Client: Which residue stands out at this site?

Consultant: A tryptophan in one of the target's loops, a large aromatic side chain close to a β-strand and a helical face. The target is the universal stress protein UspA from Enterobacteriaceae, and the binder is a 92-residue minibinder.

Client: The target sequence is: MNRILVAYDGSDPAKEAMSFASELARHYNSELYVIAVCQLPEFGGEVEMQDFVSRTQSYFNQMMRNLKKQYPELKKETKFHVAMGHPAEQILRYADTHSIDHIVVGHRGKTLFSRWLLGSVARQVVDHALCPVTVVRK

The starting binder is: EPEVVIVVVDEGNIRVVTPVYPPGATPSEAAELDGEAVDSDDPALVRAARRWARHRARVRRDAARRLGDGSDDPTEVIVFITRRQLEERAAQ

Structure prediction before any mutation:
């Protein structure tokens, strides 16, 4: 286990996944990759899209800064990435591009209407990943 | 072909599940139908899973301690892995 990818969106399940991935990387002396995906809206002219992207990038950049403060024990070579698009699609593409050999996700994201909605990102990652996927749940 | 094995680590218990129902279910669907999946009776696979997952039980406990507040129940870890991948990782 050399390259571990964890998906992070600031939710409590994502924090649990992050803690597990951090400890897993320490145990195996693995490289840790952290991805946050900003989901794009379905609508929008150019002006609404540009405004959404700008505000969302600022939000995610702040979240990543806060994450680094919460986990000061992370190795300096830990890679942090913010992607724009469909969360599962971006996670899977990033994993393939960076030769990730283990993916860690939380059981649920910020949308908590049902256990199956929590499965939307995790389900797609689990069902399409070419490497092992760990789902952390409570 | 490549069959997905579900390894559940919960309170030091390791359960290896092979998805069975419904036919054609995706790995995530099989995990949600845990009561209808069949525990593996392959002793080599179960031994490999236990060898591979023992360090994960410690990692899970340490991660739960770092969260600190309100985590009185241990975090469950569910690993979706192919039989081949599990055997490779259990050997090292």
């Amino acid at each position: 286990m050399n390259r571990i990818l964890v998906a992070y969106d600031g939710s409590d399940p994502a924090k649990e996944a992050m803690s597990f991935a951090s400890e897993l990387a320490r145990h195996y002396n693995s490289e840790l990759y952290v991805i946050a995906v900003c989901q794009l809206p379905e609508f929008g002219g150019e002006v609404e899209m540009q405004d959404f992207v700008s505000r969302t990038q600022s939000y995610f950049n702040q979240m990543m800064r806060n994450l680094k403060k919460q986990y000061p024990e992370l190795k300096k070579e830990t890679k942090f990435h913010v992607a724009m698009g469909h969360p599962a699609e971006q996670i899977l593409r990033y994993a393939d591009t960076h030769s990730i050999d283990h993916i860690v996700v939380g059981h649920r994201g910020k949308t908590l209407f049902s256990r199956w909605l929590l499965g939307s990102v995790a389900r797609q990652v689990v069902d399409h990943a070419l490497c092992p996927v760990t789902v952390v749940r409570k | 072909e490549p069959e997905v094995v579900i390894v559940v680590v919960d309170e030091g218990n390791i359960r290896v599940v092979t998805p069975v129902y419904p036919p054609g279910a995706t790995p995530s669907e099989a995990a949600e139908l845990d009561g209808e999946a069949v525990d593996s009776d392959d002793p080599a696979l179960v031994r490999a899973a236990r060898r591979w997952a023992r360090h994960r039980a410690r990692v899970r406990r340490d991660a739960a301690r770092r969260l600190g507040d309100g985590s009185d129940d241990p975090t469950e870890v569910i690993v979706f892995i192919t039989r081949r991948q599990l055997e490779e990782r259990a050997a090292q």

What are the comparisons based on?

Consultant: Structures and outcomes alike are computed, with each effect taken from a prediction of the interface and nothing measured. Each trial changes the incumbent, the best design so far. At the start, the binder's third strand pairs with the target's strand from V133 to R137, and its second helix lies across the target's F20, E23, L24 and H27. That tryptophan is the target's W116.

Client: True or false: with F80V, the binder holds the target less tightly than the incumbent does.

Consultant: True, far less tightly in the prediction. The binder's F80, in the third strand, rests against the target's V126 and V135 and forms a backbone hydrogen bond with V133. The variant has no reliable placement. Valine probably fills too little of that hydrophobic patch for this design.

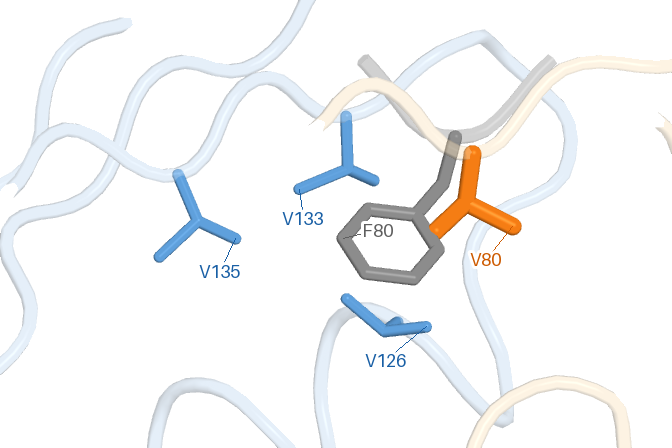
F80V near the target's V126, V133 and V135, with the old side chain gray, the new one orange and the target's residues blue. Each close-up shows one of several predicted models, with close polar atoms joined by dashes; some don't hold up in repeat predictions, and the text doesn't count them.

Client: Does E76R help or hurt?

Consultant: It hurts predicted binding badly. The binder's E76, in the same strand, meets the target's R137 through a backbone hydrogen bond, packing and a salt bridge. Arginine would bring positive charge up against positive charge, a plausible cause, though the variant's position is too uncertain to confirm it.

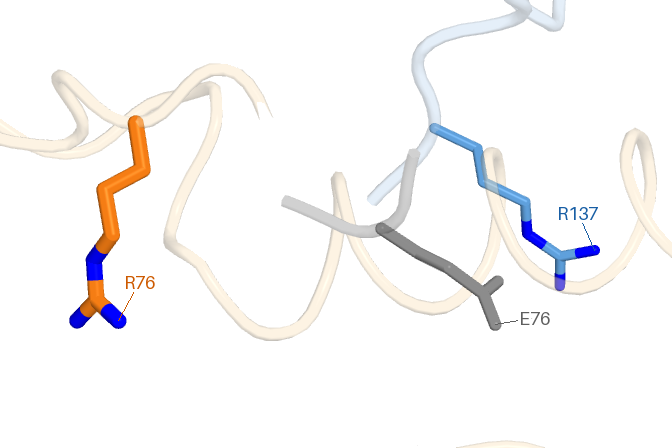
E76R laid onto the earlier design's pose, beside the target's R137.

Client: What is the net effect of L67R?

Consultant: Essentially none is predicted. The binder's L67, in the second helix, only grazes the target's K15 and S19. Arginine forms a salt bridge with the target's E16, but exposed charge pairs often gain little over contact with water. The incumbent stays.

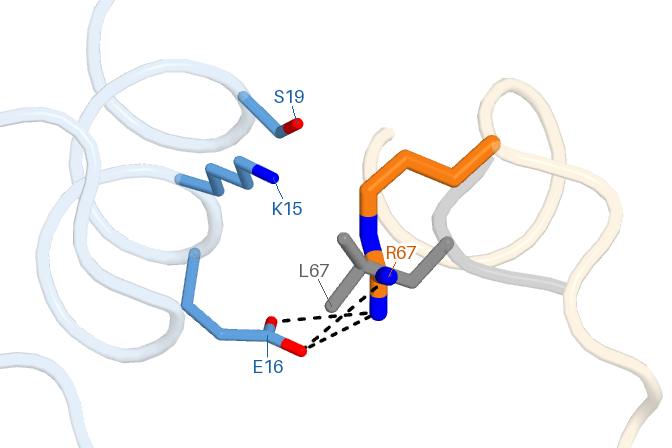
L67R with the target's K15, E16 and S19.

Client: True or false: E76F weakens binding.

Consultant: True, the prediction is worse, though less so than with arginine. Phenylalanine cannot form the salt bridge to the target's R137, and no dependable arrangement emerges. The cause could be the missing charge or a bulky, nonpolar ring in a polar spot.

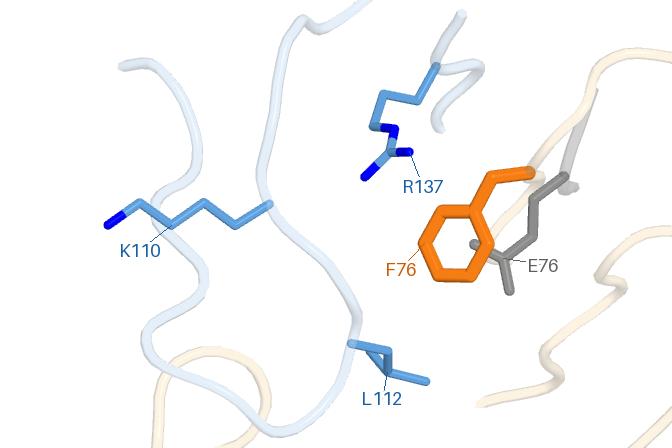
E76F with the target's K110, L112 and R137.

Client: Does E76D help or hurt?

Consultant: Neither, as modelled. The shorter acid keeps the salt bridge and backbone bond to the target's R137 and now touches W116. The binder's V77 gains contact with the target's T134 and V136, while the binder's V59 leaves the target's F20. These shifts seem to balance.

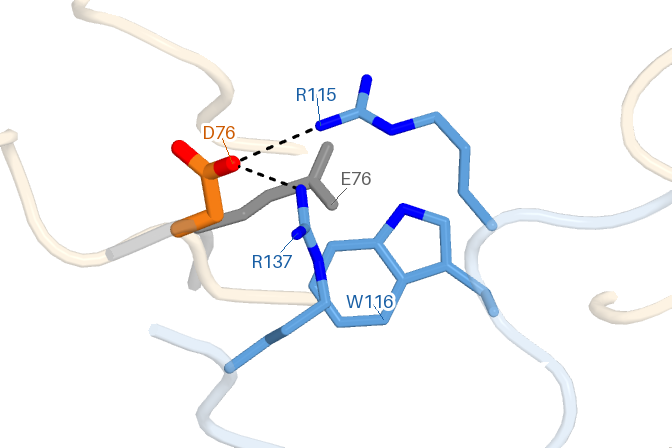
E76D with the target's R115, W116 and R137.

Client: And the net effect of E76N?

Consultant: No net effect is expected. Asparagine keeps the backbone bond to the target's R137 and touches W116. The binder's V77 gains the same contacts as with aspartate, and the second helix loses some packing. The salt bridge disappears at no evident cost, so I infer that this position needs a modest polar side chain more than a negative charge. The incumbent keeps E76.

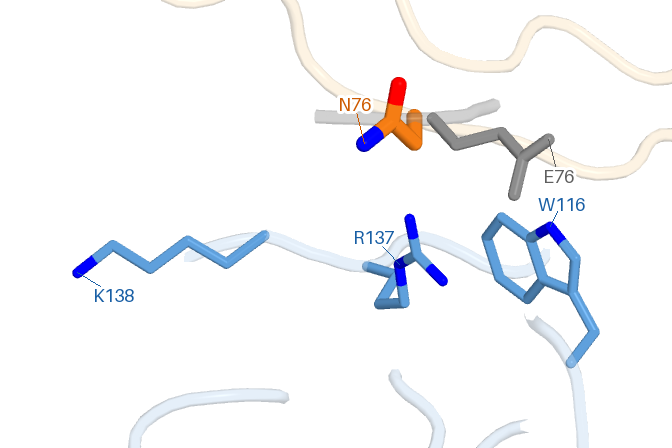
E76N with the target's W116, R137 and K138.

Client: True or false: the F80I variant binds less tightly than the incumbent.

Consultant: True, with a large predicted loss and no trustworthy binding geometry. Isoleucine is hydrophobic and suits a strand, but like valine it may lack the ring's reach across the target's V126 and V135, which this incumbent appears to depend on.

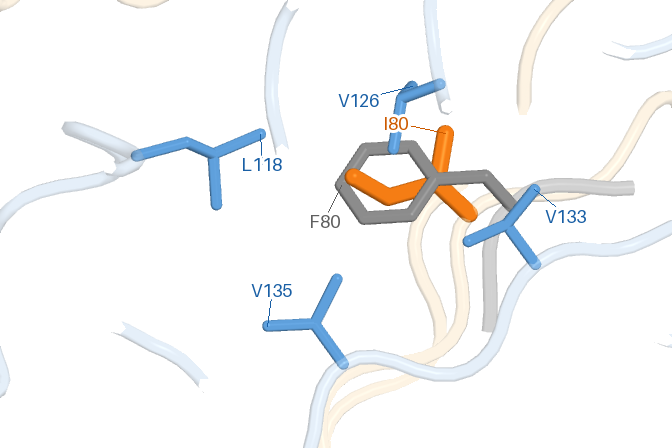
F80I with the target's L118, V126, V133 and V135.

Client: Does V79G help or hurt?

Consultant: It hurts a great deal in the prediction. The binder's V79 sits against the target's T134, midway along the paired strands, and the glycine variant cannot be placed with confidence. Glycine removes the side chain and makes the backbone more flexible, so it may loosen the whole strand.

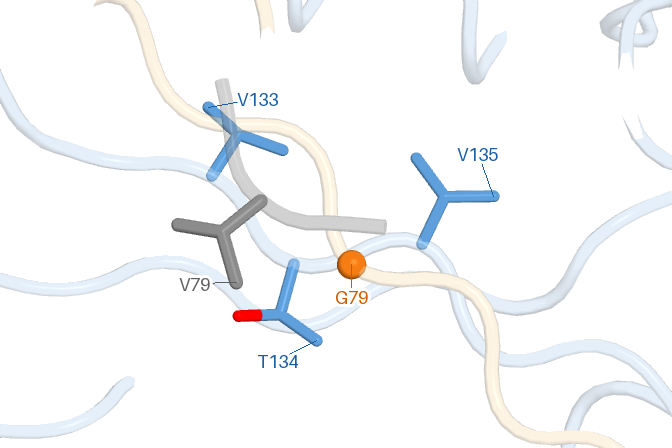
V79G with the target's V133, T134 and V135.

Client: What does R89H do overall?

Consultant: It gives a net loss in predicted binding. The binder's R89, in the third helix, hydrogen bonds to the backbone of the target's D101 and leans on P132. Histidine is shorter and probably cannot span that gap, although the variant's placement is too doubtful to tell.

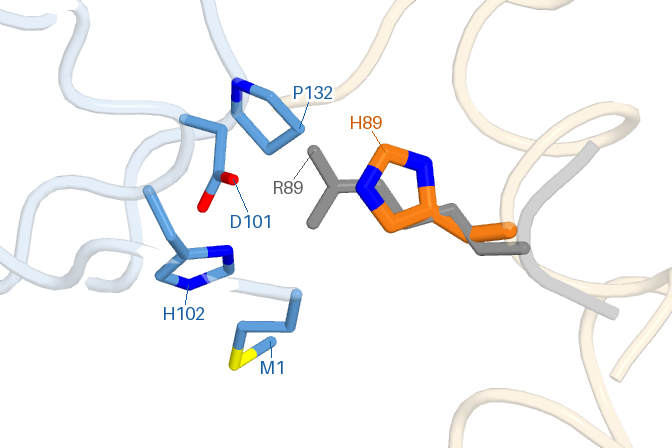
R89H with the target's M1, D101, H102 and P132.

Client: True or false: I78H loosens the binder's hold.

Consultant: False; predicted binding is roughly equal. The binder's I78, in the third strand, forms a backbone bond with the target's V135 and lies against R137. Histidine keeps both and adds contact with W116, while the binder's E76 stops packing against the target's R137. The position tolerates a polar ring, but the incumbent stands.

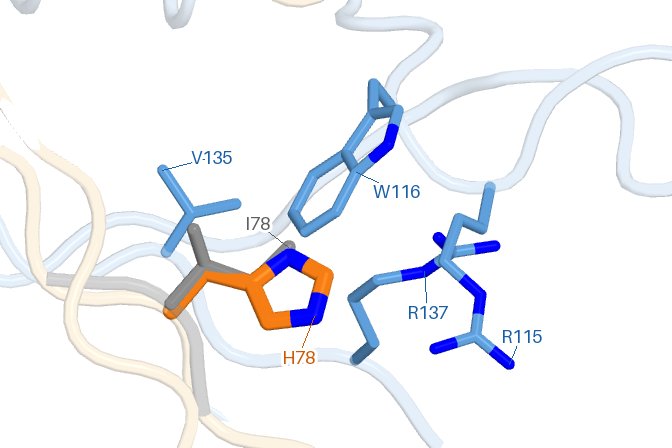
I78H with the target's R115, W116, V135 and R137.

Client: Does Q85F help or hurt?

Consultant: It is predicted to hurt severely. The binder's Q85, in the third helix, hydrogen bonds to the backbone of the target's L130 and touches P132. No clear docking remains with phenylalanine, which cannot make that bond and may also crowd the target's loop.

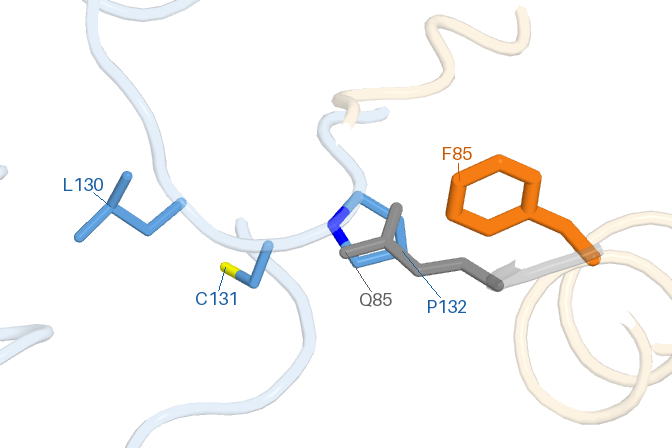
Q85F with the target's L130, C131 and P132.

Client: What is the net effect of R89G?

Consultant: A large computed loss, beyond that with histidine. Glycine has nothing to offer the target's D101 backbone or P132, and it tends to destabilize helices. The placement is again uncertain, but both replacements suggest that arginine's reach matters here.

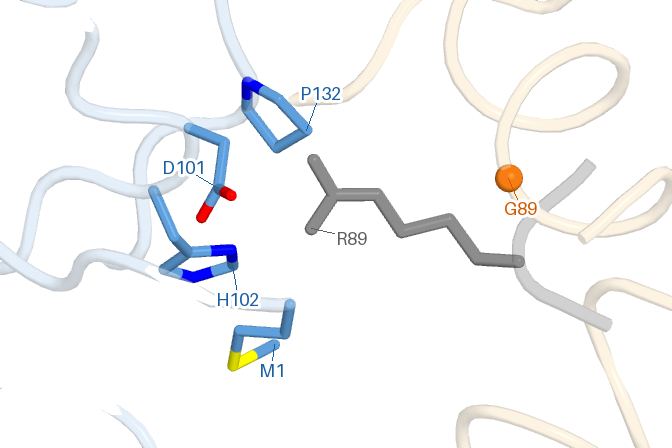
R89G with the target's M1, D101, H102 and P132.

Client: True or false: the I78L variant binds less tightly than the incumbent.

Consultant: False; it is predicted to bind more tightly, and becomes the incumbent. Leucine keeps the backbone bond to the target's V135 and trades packing on R137 for W116. Farther off, the binder's R56 reaches the target's Y28. The binder's R66 gives up its salt bridge with the target's E23 and its closeness to the like-charged R26, turning to the backbone of Q70 and to Y71.

Client: Does touching the tryptophan explain that?

Consultant: Not by itself, since histidine touches it too and gains nothing. Leucine's nonpolar shape may fit it better, or the shifts along the second helix may contribute.

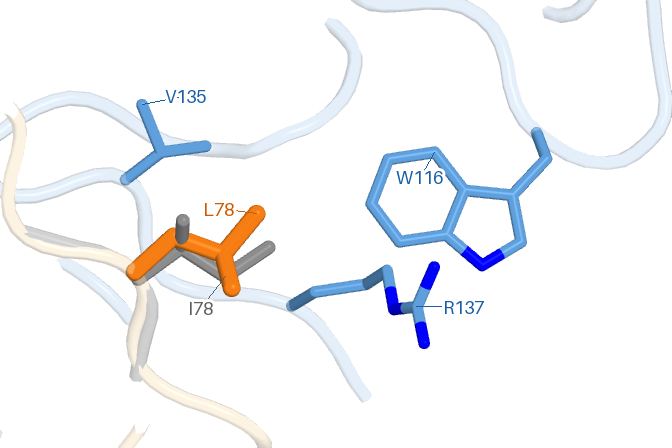
I78L with the target's W116, V135 and R137.

Client: Does R56F help or hurt?

Consultant: It helps greatly in the prediction. In the incumbent, the binder's R56 in the second helix lies against the target's L24 and Y28 and hydrogen bonds to Y28. Phenylalanine gives up that bond, keeps the packing and extends it to the target's M1, F20 and H102. This largely nonpolar pocket probably suits a ring better than a charge that must shed water to enter.

Nearby, the binder's W52 gains a backbone hydrogen bond to the target's Y28, and the binder's R58 replaces H55 against the target's H27. The gain comes even though the binder's E32 loses its bond to the target's L118 backbone and the binder's R15 approaches the target's like-charged R115. The incumbent now carries I78L+R56F.

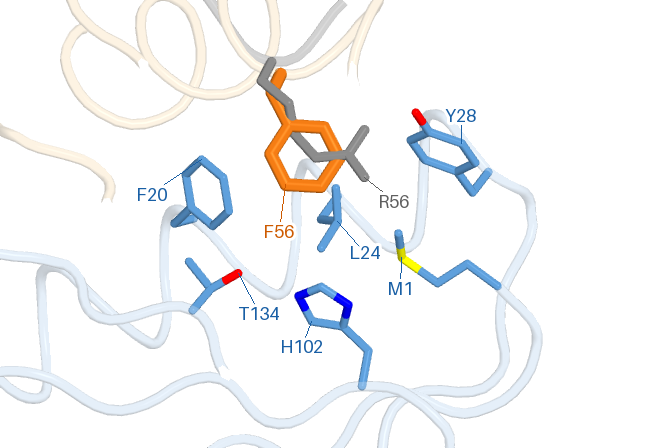
R56F with the target's M1, F20, L24, Y28, H102 and T134.

Client: What is the net effect of L67M?

Consultant: None to speak of in the prediction. The binder's L67 now rests on the target's E16 and S19, and methionine adds K15. As with arginine, extra contact on this polar edge seems worth little, so leucine stays.

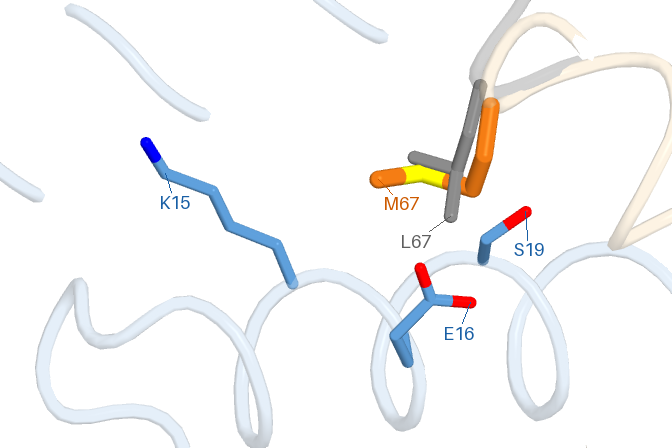
L67M with the target's K15, E16 and S19.

Client: True or false: F80V, made on this incumbent, weakens binding.

Consultant: False; this time predicted binding is about equal. Valine keeps the backbone bond to the target's V133 and the contact with V126, but loses packing on V135. The binder's T26 no longer packs on the target's D127, and the binder's R15 moves away from the target's R115. The same change is very costly in the starting design, so I78L+R56F probably supplies enough grip elsewhere to make the ring dispensable. With no gain, F80 stays.

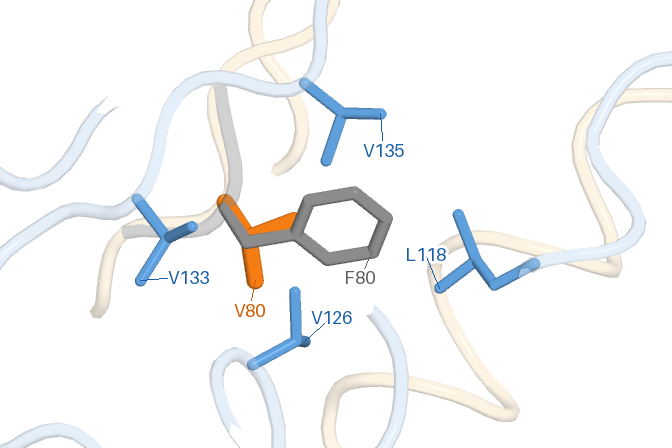
F80V with the target's L118, V126, V133 and V135.

Client: Which design is best overall?

Consultant: The one with I78L+R56F, which has a confidently modelled interface and is predicted to bind far better than the start. Its sequence is: EPEVVIVVVDEGNIRVVTPVYPPGATPSEAAELDGEAVDSDDPALVRAARRWARHFARVRRDAARRLGDGSDDPTEVLVFITRRQLEERAAQ

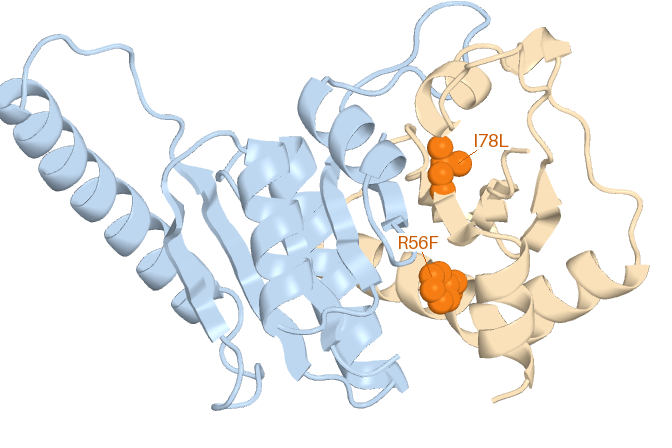
The whole final complex, with the target pale blue, the binder pale orange and the side chains that differ from the start as orange spheres.

Client: So what does this target want from a binder?

Consultant: The predictions favor a strand paired with the target's V133 to R137, backed by nonpolar packing. On the binder, that means leucine at 78 against the target's W116, valine at 79 against T134, and phenylalanine at 80 over V126 and V135, which seems most important when the rest of the interface is weaker. The largest gain comes from phenylalanine at binder position 56, among the target's M1, F20, L24, Y28 and H102.

They also favor keeping the binder's Q85 and R89, whose polar side chains reach the target's backbone at L130 and D101. Binder position 76 accepts an acid or asparagine, and 67 is indifferent among the side chains tried. They argue against positive charge or an aromatic ring at 76, glycine at 79, phenylalanine at 85 and shorter side chains at 89.